Q: One leucine on a target helix is touched by both chains of this antibody Fv. What are the molecules?

A: The target is an ArsR family transcriptional regulator from a Hadesarchaea archaeon, possibly just one domain of it. Structures and binding changes here are all computed, with no measurement to confirm them.

Q: Take this target sequence: MADEETVLQIVRMLAGGGKKISELASATDLPRWKVARLLKRLEKLGFLRSEDEVKFSPGRPAKIYSLTREGIGFFSKRGLRLVEARRDLASGNSG

And this starting Fv: VH: EVQLVESGGGLVQPGGSLRLSCAASGFTLSSYFMSWVRQAPGKGLEWVSLILRNGDTSYADSVKGRFIISRDNSKNTLYLQMNSLRAEDTAVYYCARVSISIDFDVWGQGTTVTVSS VL: DIQLTQSPSFLSASVGDRVTITCRASQGFSMFVAWYQQKPGKAPKLLIYGVSFLQSGVPSRFSGSGSGTEFKLTISSLQPEDFATYYCQQFDLDLTFTFGQGTRLEIK

In silico complex, binder last:
């Protein structure tokens, strides 16, 4: 029940583009481990994908999570207004 | 035509083992999550196991440690290895395809497993 | 550890009746609720997915509704071929499915 509301909040944020776990945890006011668990589960279902951020500074790159085509299709049926991440002429920096 | 056909059911003694097969046709098995669902005589449906596209698996508590779901993508076939069988494992076993909406949209005809002395 | 309880367990009705079957979940996601029909000796058949979406090929007299932890399957005008057992199903993000105990619908 609470997890369903959290998933929908995360999906709405991801409609605006890829996000790090820290950004999603901050926006939902939830522990990072709880958000990470939900994101991994949604990724296993095929609704999300992840990739490492591009980083030039020291330290481990953070994972960036985005909606897949399948995720957009699934959640749009549930009344959320979602648009695929724009991968048009600026797509060279998608990822 | 999308189709699932189970085989390998039979009579087995308690403590024995049996491997069920589910041949898929009309679709690529590895492109879907796949599941086993069973139904004891006169009883309702009971979910048994799930395999994801990436190969990760999950099991009902009643079968954990005894049953192993697997697939052979070159044969387009799903398997259920059942070990340490008990009388309560007696059921019709259905192979089922899981759609992107997380439901069972295609079912086989079932194969019967009877565990009895 | 989701529990699904269907009510009623048995239902006797006449052709043409409106029938409603209820499924209550102890917890879980409404977005993964589905309904199945099963006739004796046959495999189950998907009717409704995602609470309220009708599977291709299923007659429009079938509908699903609900939210939170309570979901309903409705048959608006019962037909002779609708006498069967009906199951609700839910999926938890821990990668587990649960079925309700079933509702047997019999002709009066």
């Amino acid at each position: 029940m609470a997890d369903e509301e959290t998933v929908l909040q995360i999906v709405r944020m991801l409609a605006g583009g890829g996000k790090k776990i820290s950004e999603l945890a901050s926006a939902t006011d939830l522990p990072r481990w709880k958000v990470a668990r939900l994101l991994k589960r949604l990724e296993k279902l095929g609704f999300l994908r992840s990739e490492d951020e591009v980083k030039f500074s020291p330290g481990r790159p953070a994972k960036i999570y985005s909606l897949t085509r399948e995720g957009i299709g699934f959640f749009s049926k549930r009344g959320l207004r979602l648009v695929e991440a724009r991968r048009d002429l600026a797509s060279g920096n998608s990822g | 035509e999308v189709q699932l056909v189970e085989s390998g059911g039979g009579l087995v003694q308690p403590g024995g083992s049996l491997r069920l097969s589910c041949a898929a046709s009309g679709f690529t098995l590895s492109s879907y999550f796949m599941s086993w669902v069973r139904q004891a005589p006169g009883k309702g449906l009971e979910w048994v196991s799930l395999i994801l596209r990436n190969g990760d698996t999950s099991y009902a508590d009643s079968v954990k440690g005894r049953f192993i779901i697997s697939r052979d993508n070159s044969k387009n076939t799903l398997y259920l290895q059942m070990n340490s069988l008990r009388a309560e494992d007696t059921a019709v076993y259905y192979c089922a395809r899981v759609s992107i909406s997380i439901d069972f949209d295609v079912w086989g005809q079932g194969t019967t497993v009877t565990v009895s002395s | 550890d989701i529990q699904l309880t269907q009510s009623p367990s048995f239902l006797s009705a006449s052709v043409g009746d409106r029938v409603t079957i209820t499924c209550r979940a102890s917890q879980g996601f409404s977005m993964f609720v589905a309904w199945y029909q099963q006739k004796p000796g046959k495999a189950p058949k998907l009717l409704i997915y995602g609470v309220s979406f009708l599977q291709s090929g299923v007659p429009s007299r079938f509908s699903g509704s609900g939210s939170g932890t309570e979901f309903k399957l409705t048959i608006s005008s019962l037909q002779p071929e609708d006498f069967a057992t009906y199951y609700c199903q839910q999926f938890d993000l821990d990668l587990t499915f649960t079925f309700g105990q079933g509702t047997r619908l019999e002709i009066k």

How are residues named?

A: Numbering runs sequentially along each chain. H: and L: mark the antibody's heavy and light chains, and unprefixed residues, like that leucine, Leu45, are the target's. Each step is compared with the reference, the best design so far.

Q: The first step is L:Phe29Ile + L:Phe53Thr. L:Phe29 in CDR-L1 lies against Asp3, Glu4 and Val7, and L:Phe53 in CDR-L2 against Lys77. What happens?

A: The modelled interaction gets weaker. Neither replacement keeps a steady contact, and L:Ser30 loses its backbone hydrogen bond to Glu4. Threonine may be too short to reach Lys77.

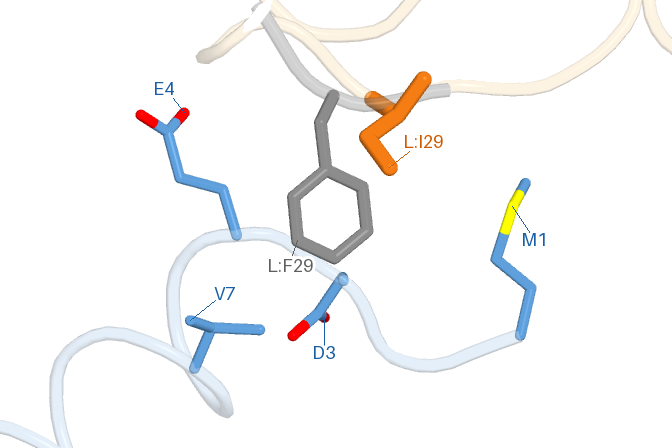
L:Phe29Ile near Met1, Asp3, Glu4 and Val7, with the old side chain gray, the new one orange and target residues blue. Dashes in these pictures mark polar contacts in a single prediction; the description keeps to bonds found in a majority of the models.

Q: What about H:Ser101Thr + L:Ser30Tyr? H:Ser101 in CDR-H3 grazes Phe74, while L:Ser30 hydrogen-bonds to Glu4 through backbone and side chain.

A: The pair is strongly disfavored by the calculation. No reliable pose emerges, so any explanation is a guess, but tyrosine may not fit beside Glu4.

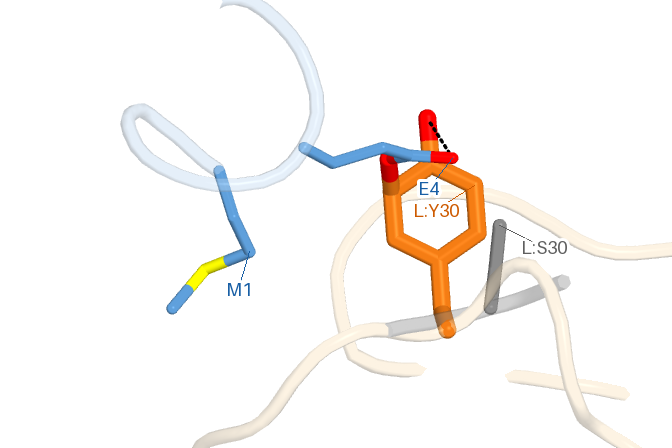
L:Ser30Tyr with Met1 and Glu4.

Q: And H:Ser101Pro + L:Gly50Ala? The serine skims Phe74, and the CDR-L2 glycine only brushes Arg78.

A: This is predicted to weaken binding greatly. Proline rests on Phe74 and alanine still brushes Arg78, but the pose moves, breaking hydrogen bonds from H:Arg53 to Leu45 and L:Met31 to Arg78. Either mutation could restrict its loop's shape.

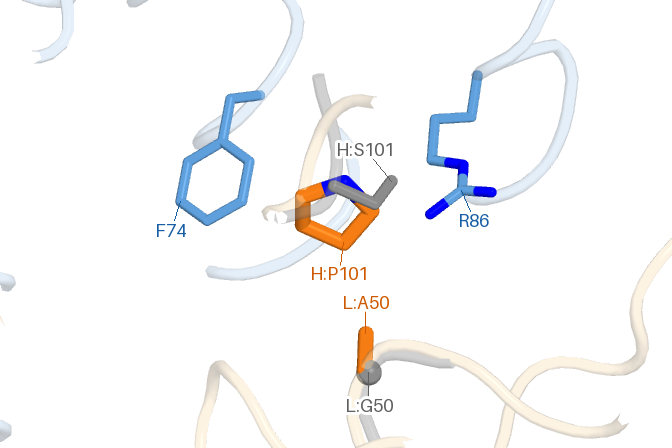
H:Ser101Pro + L:Gly50Ala with Phe74 and Arg86, the old binder overlaid on the new pose.

Q: Next is H:Phe33His + L:Phe29Leu. H:Phe33 in CDR-H1 sits against Leu45, and L:Phe29 covers Asp3, Glu4 and Val7.

A: These are predicted to strengthen binding, and both enter the reference. Histidine keeps the packing and hydrogen-bonds to the Leu45 backbone, while H:Arg53 trades its own bond there for a salt bridge with Glu70. Leucine retains Asp3 and Glu4. A ring that both packs and bonds plausibly helps, though neither mutation is isolated.

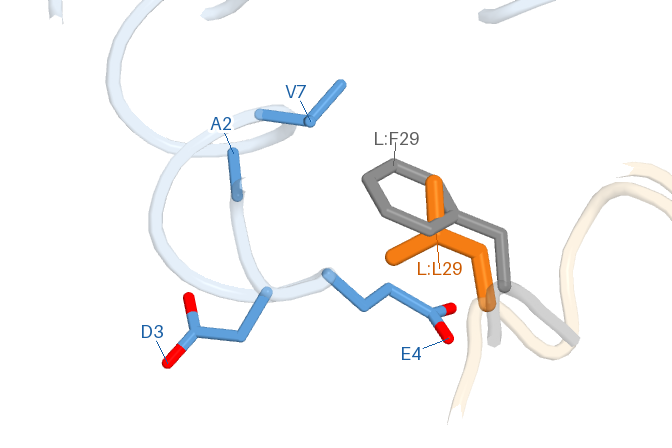
L:Phe29Leu with Ala2, Asp3, Glu4 and Val7.

Q: How does H:Leu52Gln + L:Phe91Met fare? H:Leu52 in CDR-H2 leans on Lys44, and L:Phe91 in CDR-L3 on Leu45.

A: It is computed to be highly unfavorable. Both replacements keep those partners, but H:His33 loses its hold on Leu45. More flexible side chains may support this patch less well.

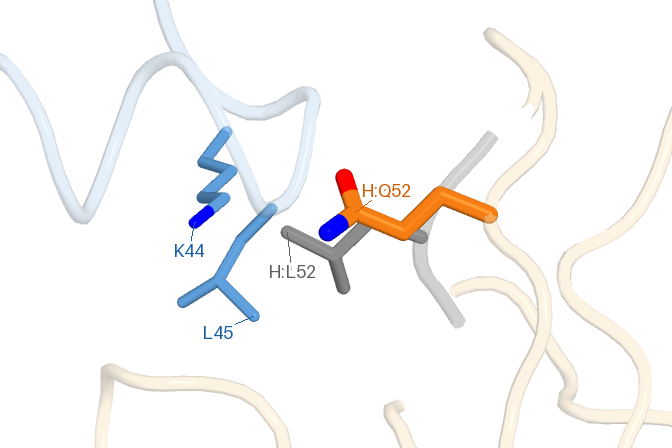
H:Leu52Gln with Lys44 and Leu45.

Q: Consider H:His33Tyr + H:Leu52Tyr. The histidine packs and bonds at Leu45, and the leucine touches Lys44.

A: The modelled interaction gets much weaker. H:Tyr33 bonds to the backbone of Lys44, Leu45 and Gly46, and H:Tyr52 meets Lys44, yet the salt bridge from H:Arg53 to Glu70 disappears. The larger rings may crowd the site.

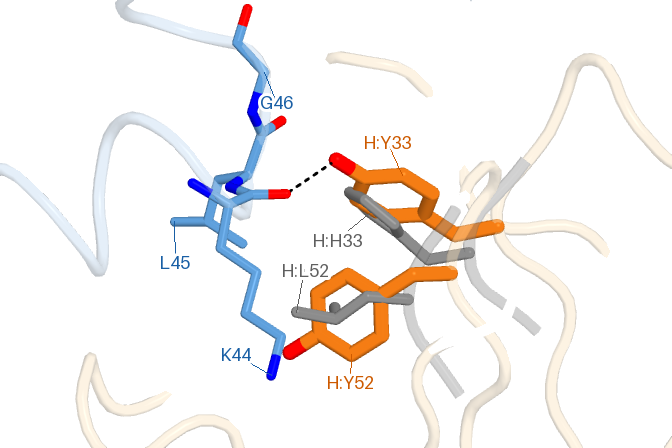
H:His33Tyr + H:Leu52Tyr with Lys44, Leu45 and Gly46.

Q: What of H:Ile102Leu + L:Met31Phe? H:Ile102 in CDR-H3 touches Phe47. L:Met31 lies among Glu4, Val7, Leu8, Phe74, Phe75 and Arg78, its backbone bonded to Arg78.

A: The calculation favors them, so both are carried forward. Leucine keeps Phe47. Phenylalanine keeps the backbone bond and all the packing except on Arg78, and CDR-H3 gains contact with Gly46 and Phe74. A rigid aromatic ring probably suits this largely hydrophobic pocket, though the leucine may contribute.

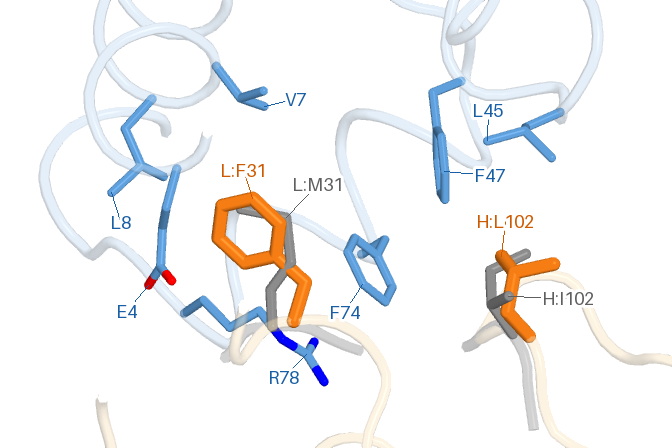
L:Met31Phe + H:Ile102Leu with Glu4, Val7, Leu8, Leu45, Phe47, Phe74 and Arg78.

Q: Now L:Gly28Glu + L:Leu93Ile. The CDR-L1 glycine has no lasting contact, and the CDR-L3 leucine bonds to Arg41 through its backbone.

A: This is predicted to be very damaging. Isoleucine keeps that bond and adds Leu42 and Leu45, but glutamate finds no partner, and L:Leu29 and L:Ser30 let go of Glu4. An acid near Asp3 and Glu4 may be repelled, or the loop may need glycine's flexibility.

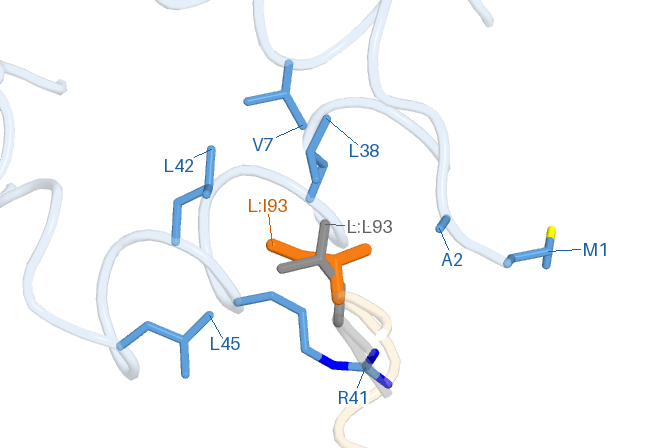
L:Leu93Ile with Met1, Ala2, Val7, Leu38, Arg41, Leu42 and Leu45.

Q: And L:Gly50Asp + L:Leu93Tyr? In the reference, their backbones bond to Arg78 and Arg41 respectively.

A: Binding is predicted to weaken sharply. Aspartate forms a salt bridge with Arg78 and tyrosine meets Leu45, but both original bonds go, as do backbone bonds from L:Phe31 to Arg78 and L:Ser30 to Glu4. The new bulk seems to unsettle CDR-L1.

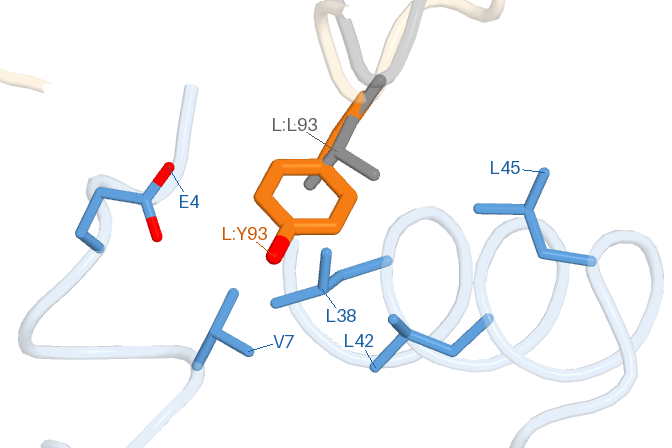
L:Leu93Tyr with Glu4, Val7, Leu38, Leu42 and Leu45.

Q: What does H:Asn54Arg + H:Ser101Asp do? H:Asn54 in CDR-H2 hardly reaches Lys44, and H:Ser101 now rests on Phe74.

A: It is computed to be favorable and becomes the reference. Arginine packs against Glu43 and forms a salt bridge with it, while aspartate keeps Phe74 and bridges to Arg78. Matching opposite charges without giving up packing is the likely benefit.

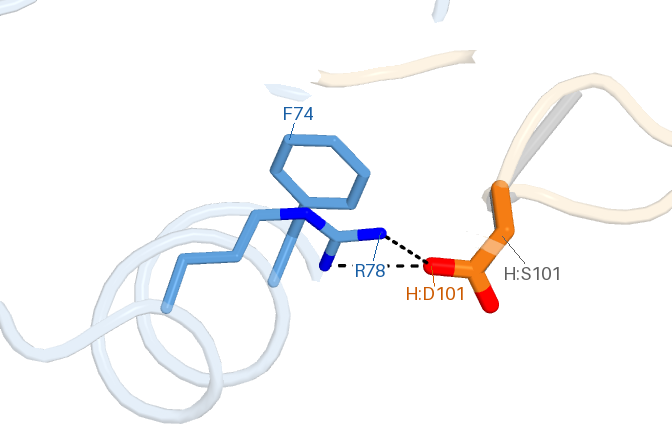
H:Ser101Asp with Phe74 and Arg78.

Q: Take L:Phe32Trp + L:Leu93Tyr. L:Phe32 in CDR-L1 contacts Phe47 and Phe74, and L:Leu93 now just skims Val7, Leu38, Arg41, Leu42 and Leu45.

A: The calculation disfavors this. Tyrosine reaches Val7 and Leu42, but tryptophan loses Phe47, and H:Arg54 parts from Glu43. Larger light-chain rings may nudge the heavy chain out of place.

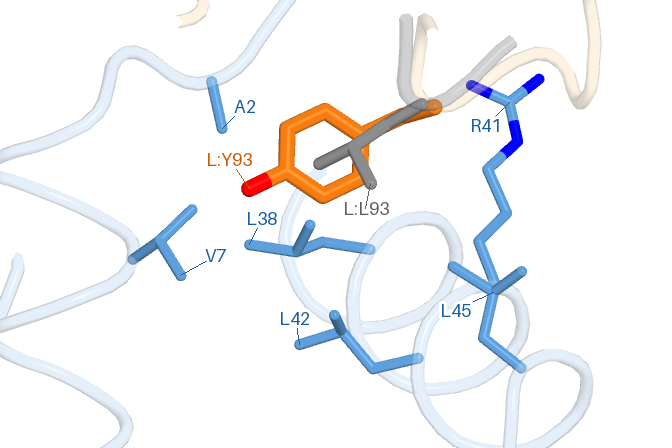
L:Leu93Tyr with Ala2, Val7, Leu38, Arg41, Leu42 and Leu45.

Q: What follows from L:Ser30Gly + L:Phe31Ile? The serine bonds to Glu4, and the phenylalanine fills the pocket by Val7, Leu8, Phe74 and Phe75.

A: A large loss of binding is predicted. Glycine makes no steady contact, and isoleucine touches only Glu4. Losing the hydroxyl and vacating the pocket probably both matter.

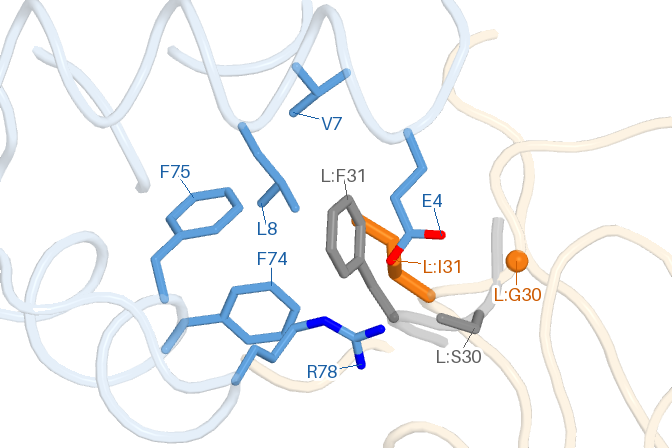
L:Phe31Ile + L:Ser30Gly with Glu4, Val7, Leu8, Phe74, Phe75 and Arg78.

Q: And L:Phe31Trp + L:Gly50Ser? The ring occupies that pocket with its backbone bonded to Arg78, which the glycine now grazes.

A: The modelled interaction weakens. Tryptophan keeps the packing and serine bonds to Arg78, but the backbone bond from L:31 is lost, along with framework L:Tyr49's bond to Lys77. Space around Arg78 appears tight.

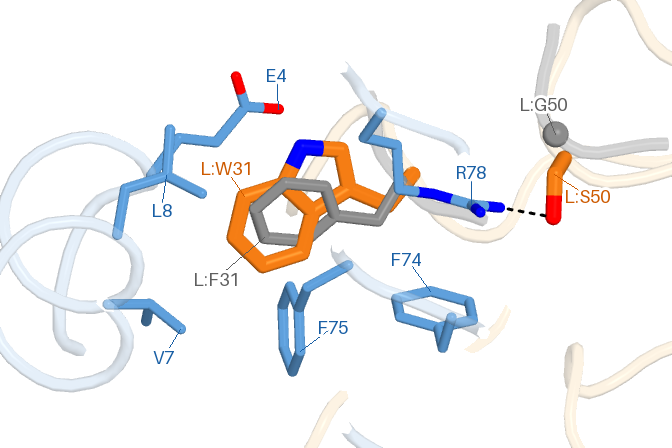
L:Phe31Trp + L:Gly50Ser with Glu4, Val7, Leu8, Phe74, Phe75 and Arg78.

Q: How about H:Asp56Trp + L:Phe91Leu? H:Asp56 in CDR-H2 packs and forms a salt bridge with Lys44, and L:Phe91 touches Leu45.

A: This is computed to be unfavorable. Both replacements still touch their partners, but the salt bridge goes, as does H:His33's bond to Leu45. Lys44 probably prefers an acid, and Leu45 may prefer the ring.

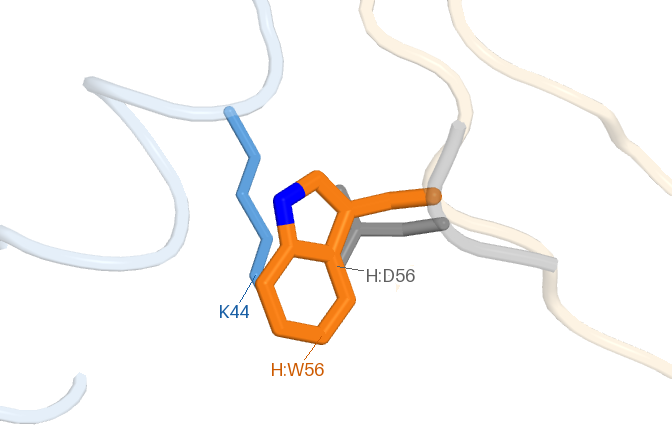
H:Asp56Trp with Lys44.

Q: Then L:Phe32Trp + L:Leu93Trp, where the phenylalanine meets Phe47 and Phe74, and the leucine sits loosely near Val7, Leu42 and Leu45?

A: They are predicted to weaken binding. L:Trp93 spreads over Val7, Leu42, Leu45, Phe47, Phe74 and Phe75, yet L:Trp32 swaps Phe47 for Arg78, and H:Arg54 again loses Glu43. Since both designs with L:Trp32 share that loss, it may be the cause.

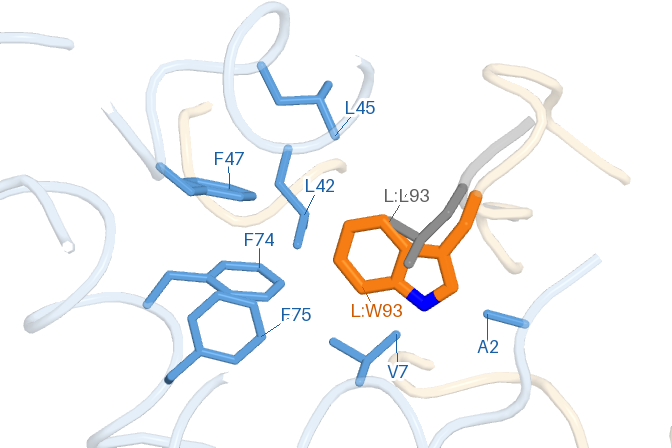
L:Leu93Trp with Ala2, Val7, Leu42, Leu45, Phe47, Phe74 and Phe75, the old binder overlaid on the new pose.

Q: What about L:Leu29Ile + L:Asp94Ser? The leucine touches Asp3 and Glu4, while L:Asp94 in CDR-L3, originally bridged to Arg41, now only brushes it.

A: The pair is predicted to be tolerated, with essentially no change, so the reference stays. Isoleucine keeps Glu4 and serine still brushes Arg41. Apparently little of importance is given up.

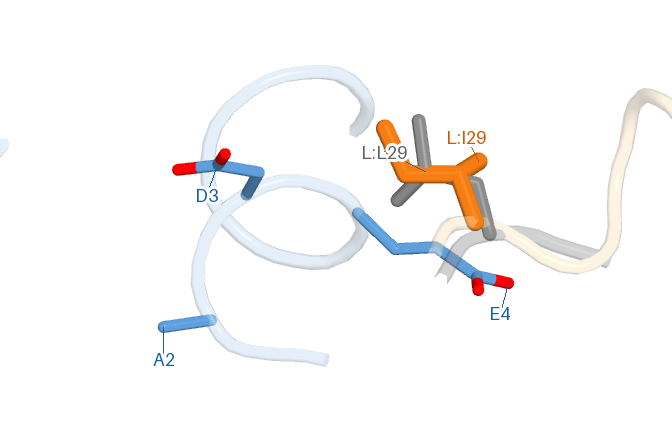
L:Leu29Ile with Ala2, Asp3 and Glu4.

Q: Consider L:Ser30Gln + L:Phe31Tyr, replacing the serine bonded to Glu4 and the ring beside Val7, Leu8, Phe74 and Phe75.

A: The calculation heavily disfavors it. Glutamine bonds to Glu4 but loses the backbone bond, tyrosine loses Val7 and Phe75, and L:Phe32 leaves Phe47. A longer side chain at L:30, or a hydroxyl in the hydrophobic pocket, may displace the loop.

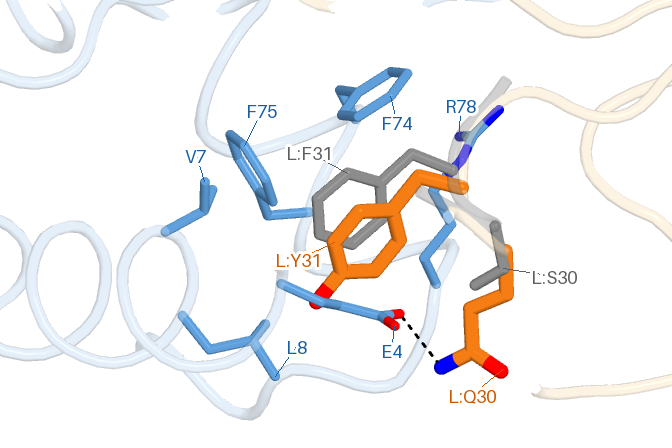
L:Phe31Tyr + L:Ser30Gln with Glu4, Val7, Leu8, Phe74, Phe75 and Arg78.

Q: And H:Arg54Asn + L:Leu29Phe, restoring starting residues? The arginine pairs with Glu43, and the leucine touches Asp3 and Glu4.

A: The modelled interaction gets weaker. Phenylalanine adds Ala2 and Val7, but asparagine only skims Lys44. The extra packing seemingly cannot replace the Glu43 salt bridge.

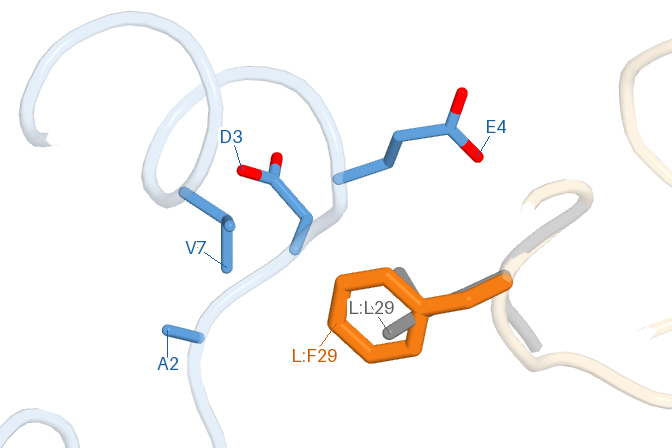
L:Leu29Phe with Ala2, Asp3, Glu4 and Val7.

Q: Which design comes out best?

A: The one carrying H:Phe33His + H:Asn54Arg + H:Ser101Asp + H:Ile102Leu + L:Phe29Leu + L:Met31Phe. It is predicted to bind far better than the start, with a confidently modelled interface.

Its sequence is: VH: EVQLVESGGGLVQPGGSLRLSCAASGFTLSSYHMSWVRQAPGKGLEWVSLILRRGDTSYADSVKGRFIISRDNSKNTLYLQMNSLRAEDTAVYYCARVSIDLDFDVWGQGTTVTVSS VL: DIQLTQSPSFLSASVGDRVTITCRASQGLSFFVAWYQQKPGKAPKLLIYGVSFLQSGVPSRFSGSGSGTEFKLTISSLQPEDFATYYCQQFDLDLTFTFGQGTRLEIK

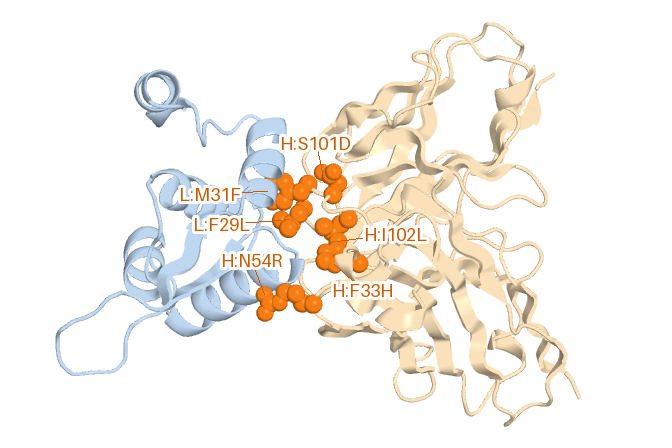
The whole final complex, with the target pale blue, the binder pale orange and side chains that differ from the start as orange spheres.

Q: What does this target want from a binder?

A: The predictions favor a snug hydrophobic center: phenylalanine at L:31 against Val7, Leu8, Phe74 and Phe75, phenylalanine at L:32 and leucine at H:102 on Phe47, and H:Leu52 and L:Phe91 around Leu45. They favor compact hydrogen-bonding residues beside it, H:His33 for the Leu45 backbone and L:Ser30 for Glu4. Around these, they favor complementary charges: arginines at H:53 and H:54 for Glu70 and Glu43, and aspartates at H:56 and H:101 for Lys44 and Arg78. L:29 and L:94 appear more forgiving.

Because the mutations come in pairs, individual effects remain inferences. Still, the predictions argue against replacing L:Ser30 or L:Gly50, enlarging the rings at L:31 and L:32, or adding contacts at L:93 at the expense of existing hydrogen bonds and salt bridges.